Designing a minibinder for pyridoxine/pyridoxamine 5'-phosphate oxidase

How does a small protein grip a surface where acidic and basic side chains lie among aromatic rings and small nonpolar groups? Burying the greasy parts is generally favorable, but polar groups that lose their water need new partners. This site on pyridoxine/pyridoxamine 5'-phosphate oxidase poses that problem to an 89-residue minibinder.

Target sequence: MVDGLAGDEGRLAAIRDRRVQYETAGLDVGDLSDDPIEQWHRWHADAFEAGLVEPNAMTISTIDLDDRPDARIVLVRGVDEFGFVFFTNYESAKSRQLMARPVGAATFGWLDLHRQVRVRGTVERVADELSDEYFASRPRASQIGAWASPQSEVIADRPELERLVRAQEIAYSSADRIPRPPFWGGWRLVPDEVEFWQGRPSRLHDRLRYRRSTDDWSIDRLAP

Starting binder: MSKKELLEELYDILANVLGEPYFFFGSFSKLSEEELKELIKQLKEKIKEKVKEMGDEEEKFLIIISINGKKPIIFIGEKPVKEIKKELE

Co-folded model of the target and the binder:
Amino acid sequence: MVDGLAGDEGRLAAIRDRRVQYETAGLDVGDLSDDPIEQWHRWHADAFEAGLVEPNAMTISTIDLDDRPDARIVLVRGVDEFGFVFFTNYESAKSRQLMARPVGAATFGWLDLHRQVRVRGTVERVADELSDEYFASRPRASQIGAWASPQSEVIADRPELERLVRAQEIAYSSADRIPRPPFWGGWRLVPDEVEFWQGRPSRLHDRLRYRRSTDDWSIDRLAP
Amino acid sequence: MSKKELLEELYDILANVLGEPYFFFGSFSKLSEEELKELIKQLKEKIKEKVKEMGDEEEKFLIIISINGKKPIIFIGEKPVKEIKKELE
Repeated sequence: MVDGLAGDEGRLAAIRDRRVQYETAGLDVGDLSDDPIEQWHRWHADAFEAGLVEPNAMTISTIDLDDRPDARIVLVRGVDEFGFVFFTNYESAKSRQLMARPVGAATFGWLDLHRQVRVRGTVERVADELSDEYFASRPRASQIGAWASPQSEVIADRPELERLVRAQEIAYSSADRIPRPPFWGGWRLVPDEVEFWQGRPSRLHDRLRYRRSTDDWSIDRLAP
Repeated sequence: MSKKELLEELYDILANVLGEPYFFFGSFSKLSEEELKELIKQLKEKIKEKVKEMGDEEEKFLIIISINGKKPIIFIGEKPVKEIKKELE
């Protein structure tokens, strides 16, 4: 037990120390980048260096076809000057919702550091070239999985999924390069609001919100 | 090497050595051939440096590369170091 817990205890202690550091320092307008995407990079790097699990994960909310909210976790795989990119099956439930209502809201929960980032904006399909490039850079097993999975459809059981995967493995067994499926590609969340939330010991947490104004950003402090 | 061949070499490093990639600020296809050659060179060098620094069971590391003073490109290694060492053979 002790041997198996020593690395985890050290990692948890380091996370706690970083949390205390950030809680004590707080967050003010003077600490922020003019660009919320650059500010997100700073906090993502902090989360990664602290050893948080999946710091590129976000929960993205969408509006379903019955005008109700829907939400799920996706992994951000690209961040460019226009926003946050994730890749998915274009025939999935989330994609059908985004095609009907191209807006979304997302949360990055770096809660072990008492940090959160909220992002609101429009969601757009990325250029095919970007999707092709990312697909080509994925491990072969992941490429096969993209072809095989009928994401969001009902299937009988896990053996059925394994059969679908094996069928694609066989279909592409001789191919040097596996092409991107036309039903697989990227979405970009293009922010018009981004809020950085920093927990404080006082419970008077820092909330700083960027809002887009034409090609620039204004920053407001919000009451906790 | 052609630009297509350079991009394919880069994608193979990402897929086979690093695992599920994570990168920032744009597309590799918008880099010039000379920039791609430099990126691949630095990426290989930095991967070798990282695996020398890390124990065989360690995972996940960042590599940051700037070409010609442009915004940095960030790569994430998500494989255990011992698997990366096998791929470097």

Every structure and binding outcome here is computed, not measured. Each design is compared with the baseline, the best binder so far. Target residues are identified as such; all others belong to the binder.

1. Is there any binding penalty from E8→D/D12→F, in the first helix? Yes, a penalty is predicted. D8 forms a salt bridge with target R177, which E8 rests against, but F12 gives up the salt bridge from D12 to that arginine and finds no lasting partner. Relocating the charge pair apparently fails to compensate.

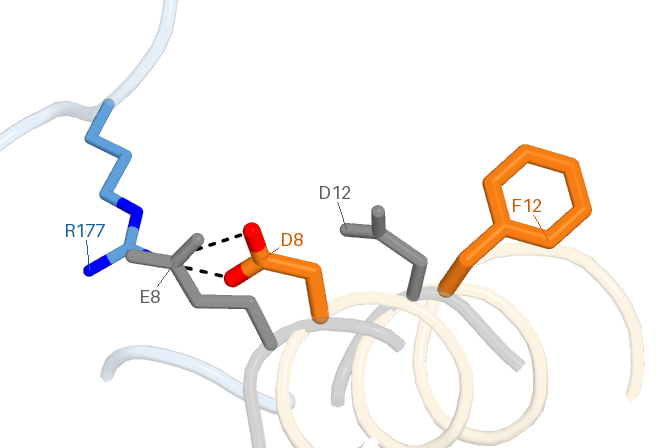
E8→D/D12→F beside target R177, with old side chains in gray, new ones in orange and target residues in blue. Dashes in these pictures mark polar contacts in a single prediction; the text goes by what most predictions agree on, which may be fewer bonds.

2. Is E8→K/A15→G, in the same helix, bad news for binding? Yes, predicted binding suffers. K8 largely loses contact with target R177, whose positive charge it shares. G15 keeps alanine's backbone hydrogen bond to target S137 but no longer touches target R138. Charge repulsion, the missing methyl group or both could be responsible.

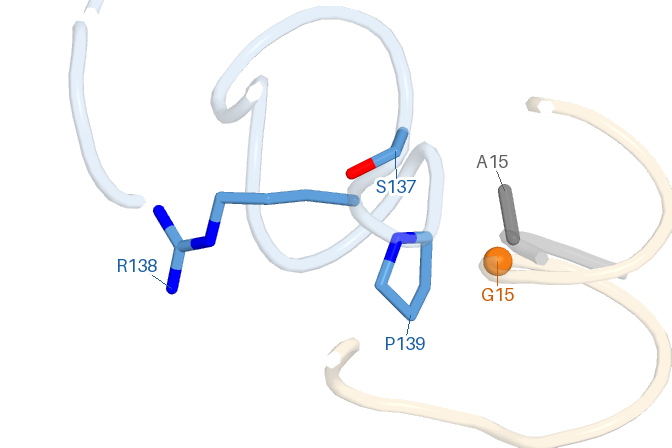
A15→G with target S137, R138 and P139.

3. What happens to binding if the loop substitution S27→H goes in? Computed binding stays about the same. Serine's hydrogen bond to target E133 disappears, and histidine only grazes target D80 and E133. Meanwhile F23 gains a backbone hydrogen bond to target R77, perhaps offsetting the loss. The starting binder remains the baseline.

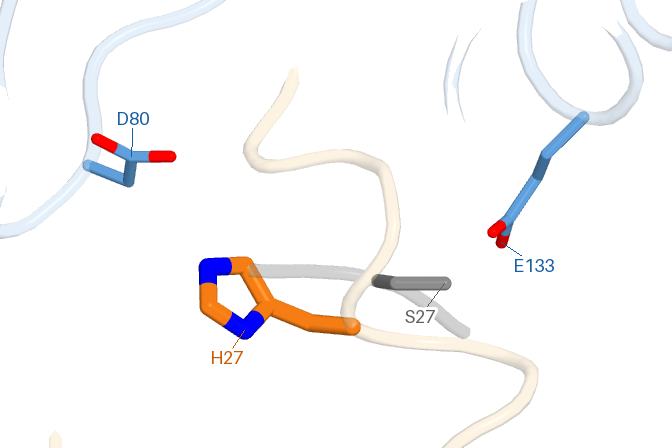
S27→H near target D80 and E133.

4. True or false: E8→N/Y22→F/F24→S makes a weaker binder? False; it is predicted to be stronger and becomes the baseline. In the loop, Y22 only brushes target R77 and G78, whereas F22 nestles among target W40, N56 and V76 through V79. F23 gains a backbone hydrogen bond to target R77, though F25 leaves target D80. N8 still meets target R177, and position 24 stays peripheral. Dropping the tyrosine hydroxyl plausibly lets the ring settle in, but no substitution is tested alone.

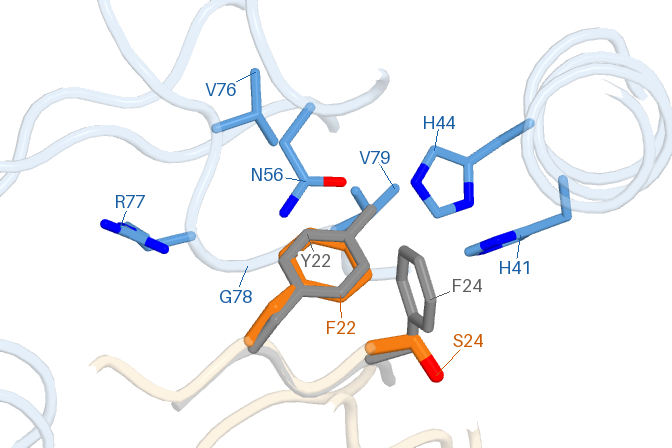
Y22→F/F24→S with target H41, H44, N56 and V76 through V79.

5. Does Y11→I/F22→N hurt binding? Yes, the predicted loss is large. Small, polar N22 retains only target R77 from the ring's surroundings. In the first helix, I11 keeps tyrosine's contacts with target A136 and S137 but misses target E133. N8 also parts from target R177, and A15 from target R138. Removing the buried ring is a likely cost, though either substitution may contribute.

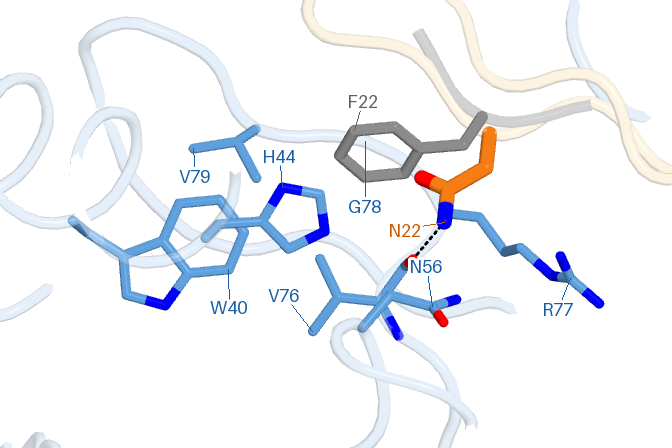
F22→N amid target W40, H44, N56 and V76 through V79.

6. Does Y11→H carry a binding penalty? Yes, modelled binding falls. Like tyrosine, histidine lies against target E133, A136 and S137, so the contacts do not explain the result. Its smaller, more polar ring may cover this stretch of target helix less well.

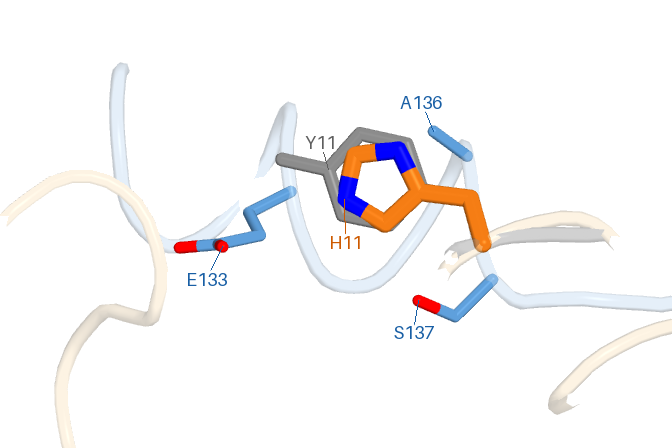
Y11→H against target E133, A136 and S137.

7. Is the pair of loop substitutions F61→N/E78→L bad news? Yes, binding is expected to suffer. Position 61 only skims target F48 before and after. L78 removes a negative charge close to target E54, which might seem helpful, but makes no stable contact itself. The contacts leave this decline unexplained.

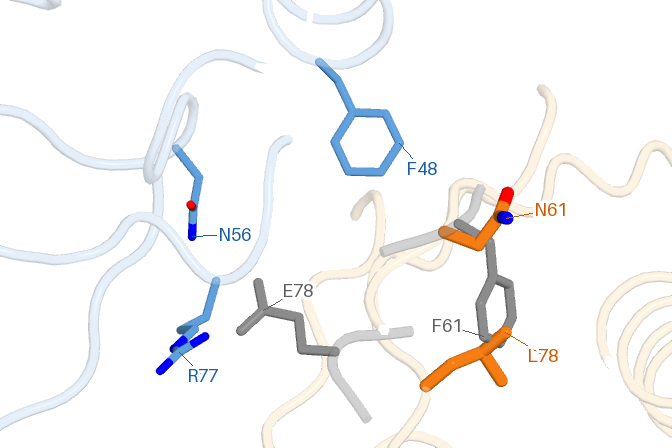
F61→N/E78→L with target F48, N56 and R77.

8. What becomes of binding with E20→I/F61→V/L62→A, all in loops? Predicted binding drops sharply. In the baseline, E20 forms a salt bridge with target R138 and hydrogen bonds with target R77 and S142, while L62 leans on target F48 and F61 grazes it. The variant cannot be placed reliably, so its contacts are unknown. Losing the carboxylate and shrinking the nonpolar side chains could both matter.

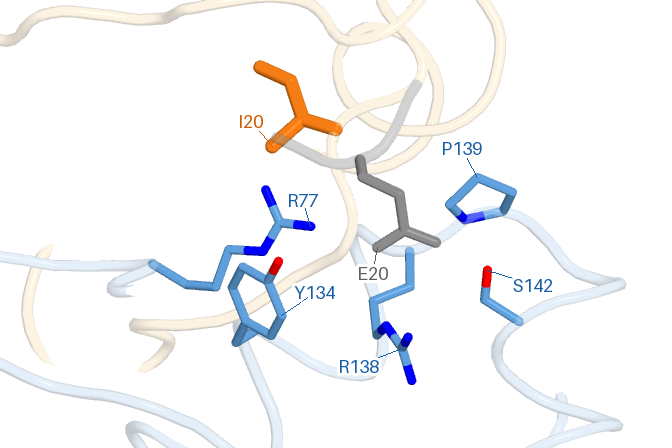
E20→I, overlaid on the baseline's pose, with target R77, Y134, R138, P139 and S142.

9. True or false: Y11→V/F23→L weakens the binder? True, according to the prediction. V11 reaches only target A136, losing target E133 and S137. In the loop, L23 preserves the contact with target Y134 and the backbone bond to target R77, and adds a backbone bond to target V79; F22 also gains target H44. The shorter side chain at position 11 seems to outweigh these gains.

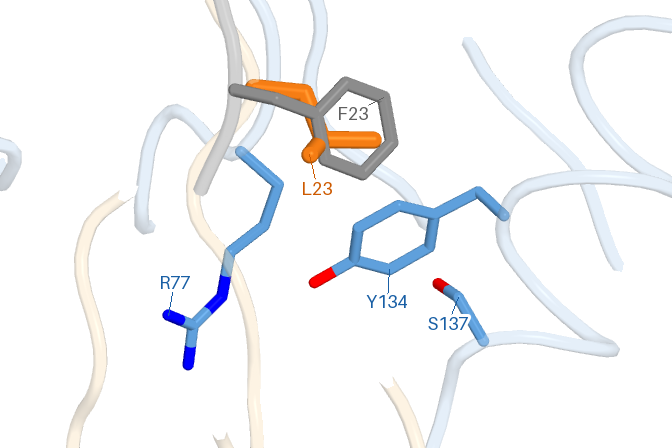
F23→L beside target R77, Y134 and S137.

10. Does F23→R/S29→R/I74→V hurt? Yes, computed binding weakens. R23 keeps phenylalanine's contacts and adds hydrogen bonds to target V79 and S137, while F22 gains target H44. Farther along the loop, R29 trades a hydrogen bond with target E133 for one to the backbone of target E129. In the second strand, V74 loses a faint contact with target H41. Extra hydrogen bonds do not ensure improvement, and the cause here is unresolved.

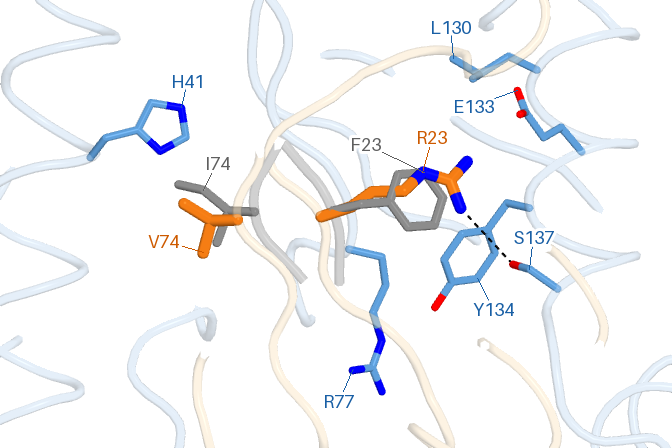
F23→R/I74→V with target H41, R77, L130, E133, Y134 and S137.

11. Any binding penalty from A15→I? Yes, a large one is predicted. A15 sits against target S137 and R138, close enough for a backbone hydrogen bond to the serine. With isoleucine, no trustworthy bound arrangement emerges. A bulky, branched side chain probably crowds this close approach.

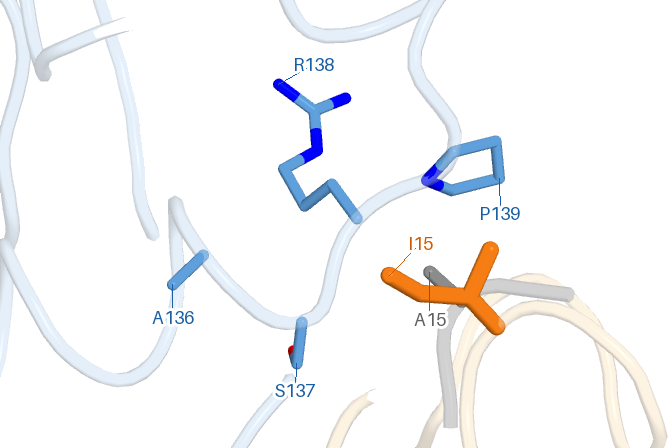
A15→I next to target A136, S137, R138 and P139.

12. Is F23→I bad news for binding? No, it is good news: predicted binding rises, and this becomes the baseline. I23 still touches target Y134 and extends its backbone bonding from target R77 to include target V79. E20 gains packing against target R138, F22 swaps target N56 for target H44, and Y11 loses target S137. Isoleucine favors an extended backbone, which may suit pairing with the target strand. Leucine and arginine make the same extra bond, but only appear alongside other substitutions.

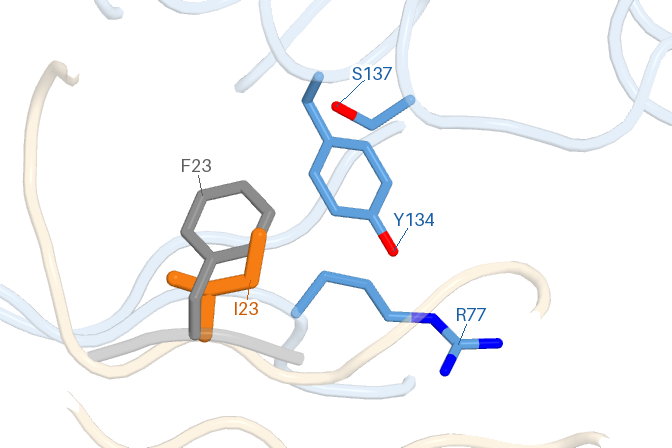
F23→I beside target R77, Y134 and S137.

13. Suppose F28→L enters the loop: what happens to binding? It is predicted to decrease. L28 keeps the backbone hydrogen bond to target E133 and now also presses against that residue, but neighboring S29 loses its own hydrogen bond to it. A small rearrangement of the loop may be the cost.

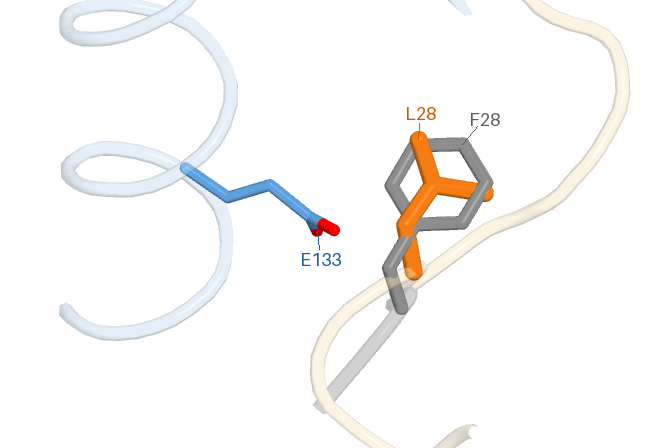
F28→L near target E133.

14. True or false: A15→G/S24→Y gives a weaker binder? True, and much weaker in the prediction. Y24 makes fuller contact than serine with target H41 and V79. G15 holds its backbone bond but loses alanine's packing with target S137 and R138. Although Y11 regains target S137, E20 loses packing with target R77 and R138, and I23 with target Y134. Either substitution could be unseating the loop.

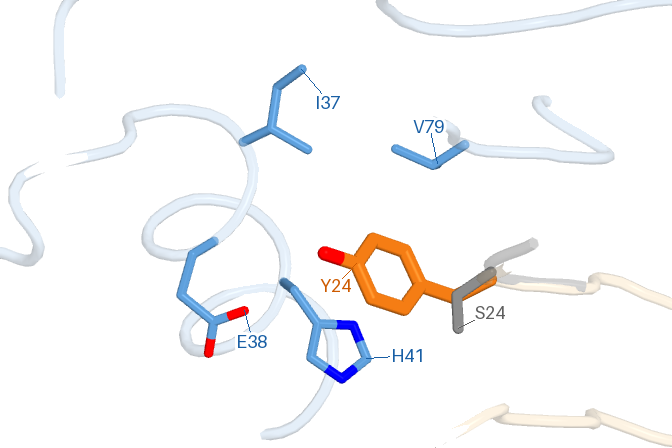
S24→Y with target I37, E38, H41 and V79.

15. Does L62→T hurt binding? Yes, it is expected to. Leucine rests on target F48, which the shorter, more polar threonine scarcely reaches. I23 also loses target Y134, and F25 its backbone bond to target V79, although Y11 picks up target S137 and F22 target G78. The target's ring appears to need a longer nonpolar partner.

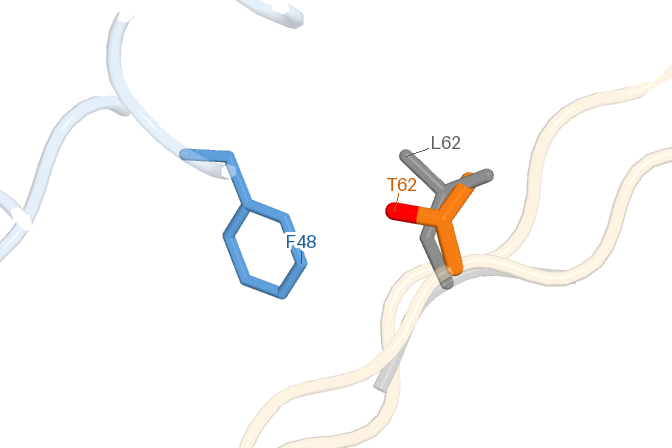
L62→T facing target F48.

16. Is there a binding penalty from F28→L/L62→M? None; the prediction is a gain, and this design becomes the baseline. M62 keeps leucine's contact with target F48 and also reaches target A45. L28 retains the backbone bond to target E133, and P21 gains packing against target Y134. Since F28→L alone is unfavorable, the long, flexible methionine probably supplies the benefit, though the two may act together.

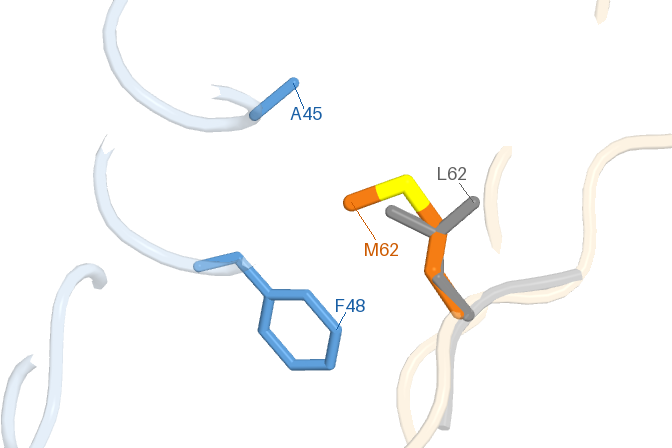
L62→M with target A45 and F48.

17. Is Y11→Q/A15→I bad news? Yes, modelled binding suffers heavily. Q11 hardly meets target E133 and A136, where tyrosine sits snugly. I15 touches target A136, S137 and R138 but lacks alanine's backbone hydrogen bond, and N8 loses target R177. A new salt bridge from K71 to target D35 and a contact from I74 to target H41 do not compensate. The result fits crowding at position 15, although Q11 may share the blame.

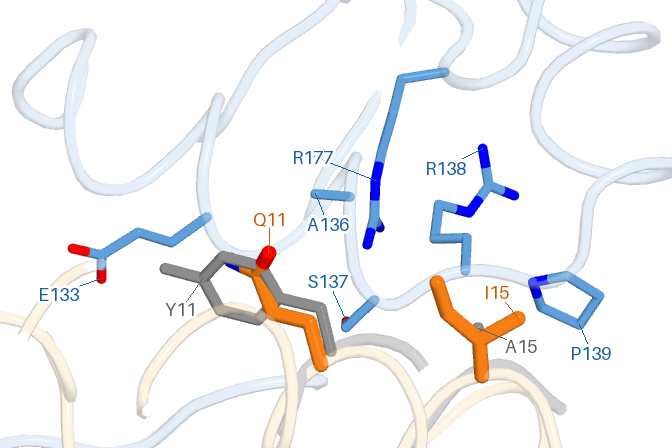
Y11→Q/A15→I with target E133, A136, S137, R138, P139 and R177.

The best binder overall is design 16, which carries E8→N/Y22→F/F23→I/F24→S/F28→L/L62→M. It is predicted to bind far better than the starting binder, and its interface is modelled with confidence.

Final binder: MSKKELLNELYDILANVLGEPFISFGSLSKLSEEELKELIKQLKEKIKEKVKEMGDEEEKFMIIISINGKKPIIFIGEKPVKEIKKELE

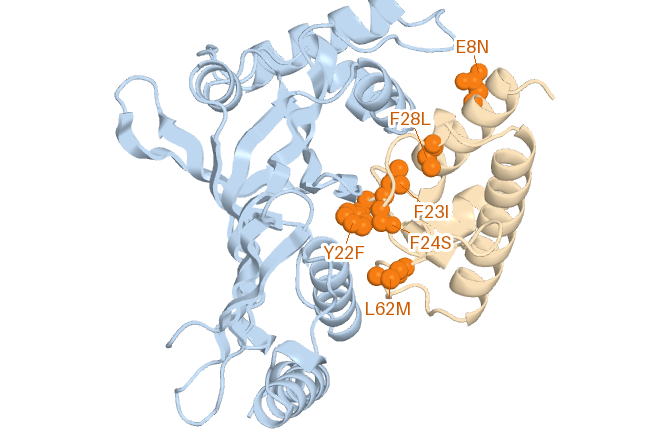
The final complex, with the target in pale blue, the binder in pale orange and side chains that differ from the start as orange spheres.

The predictions favor a loop that pairs its backbone with target R77 and V79, placing phenylalanine at position 22 against target W40, H44 and V76, and isoleucine at 23 against target Y134. In the first helix, they favor tyrosine's broad ring at 11 and a compact alanine at 15. Position 62 does best with a long nonpolar side chain, here methionine, spanning target A45 and F48. The best design also keeps its polar anchors, although their separate contributions are uncertain: acidic D12 and E20 pair with target R177 and R138, respectively, and residues 27 to 29 hydrogen-bond to target E133.

The predictions argue against branched bulk at 15, a smaller ring at 11, a short polar residue at 62 and F28→L on its own. On the less direct evidence of combined substitutions, they also discourage glycine at 15, removing the rings at 11 and 22, and replacing the acids at 12 and 20 with nonpolar side chains.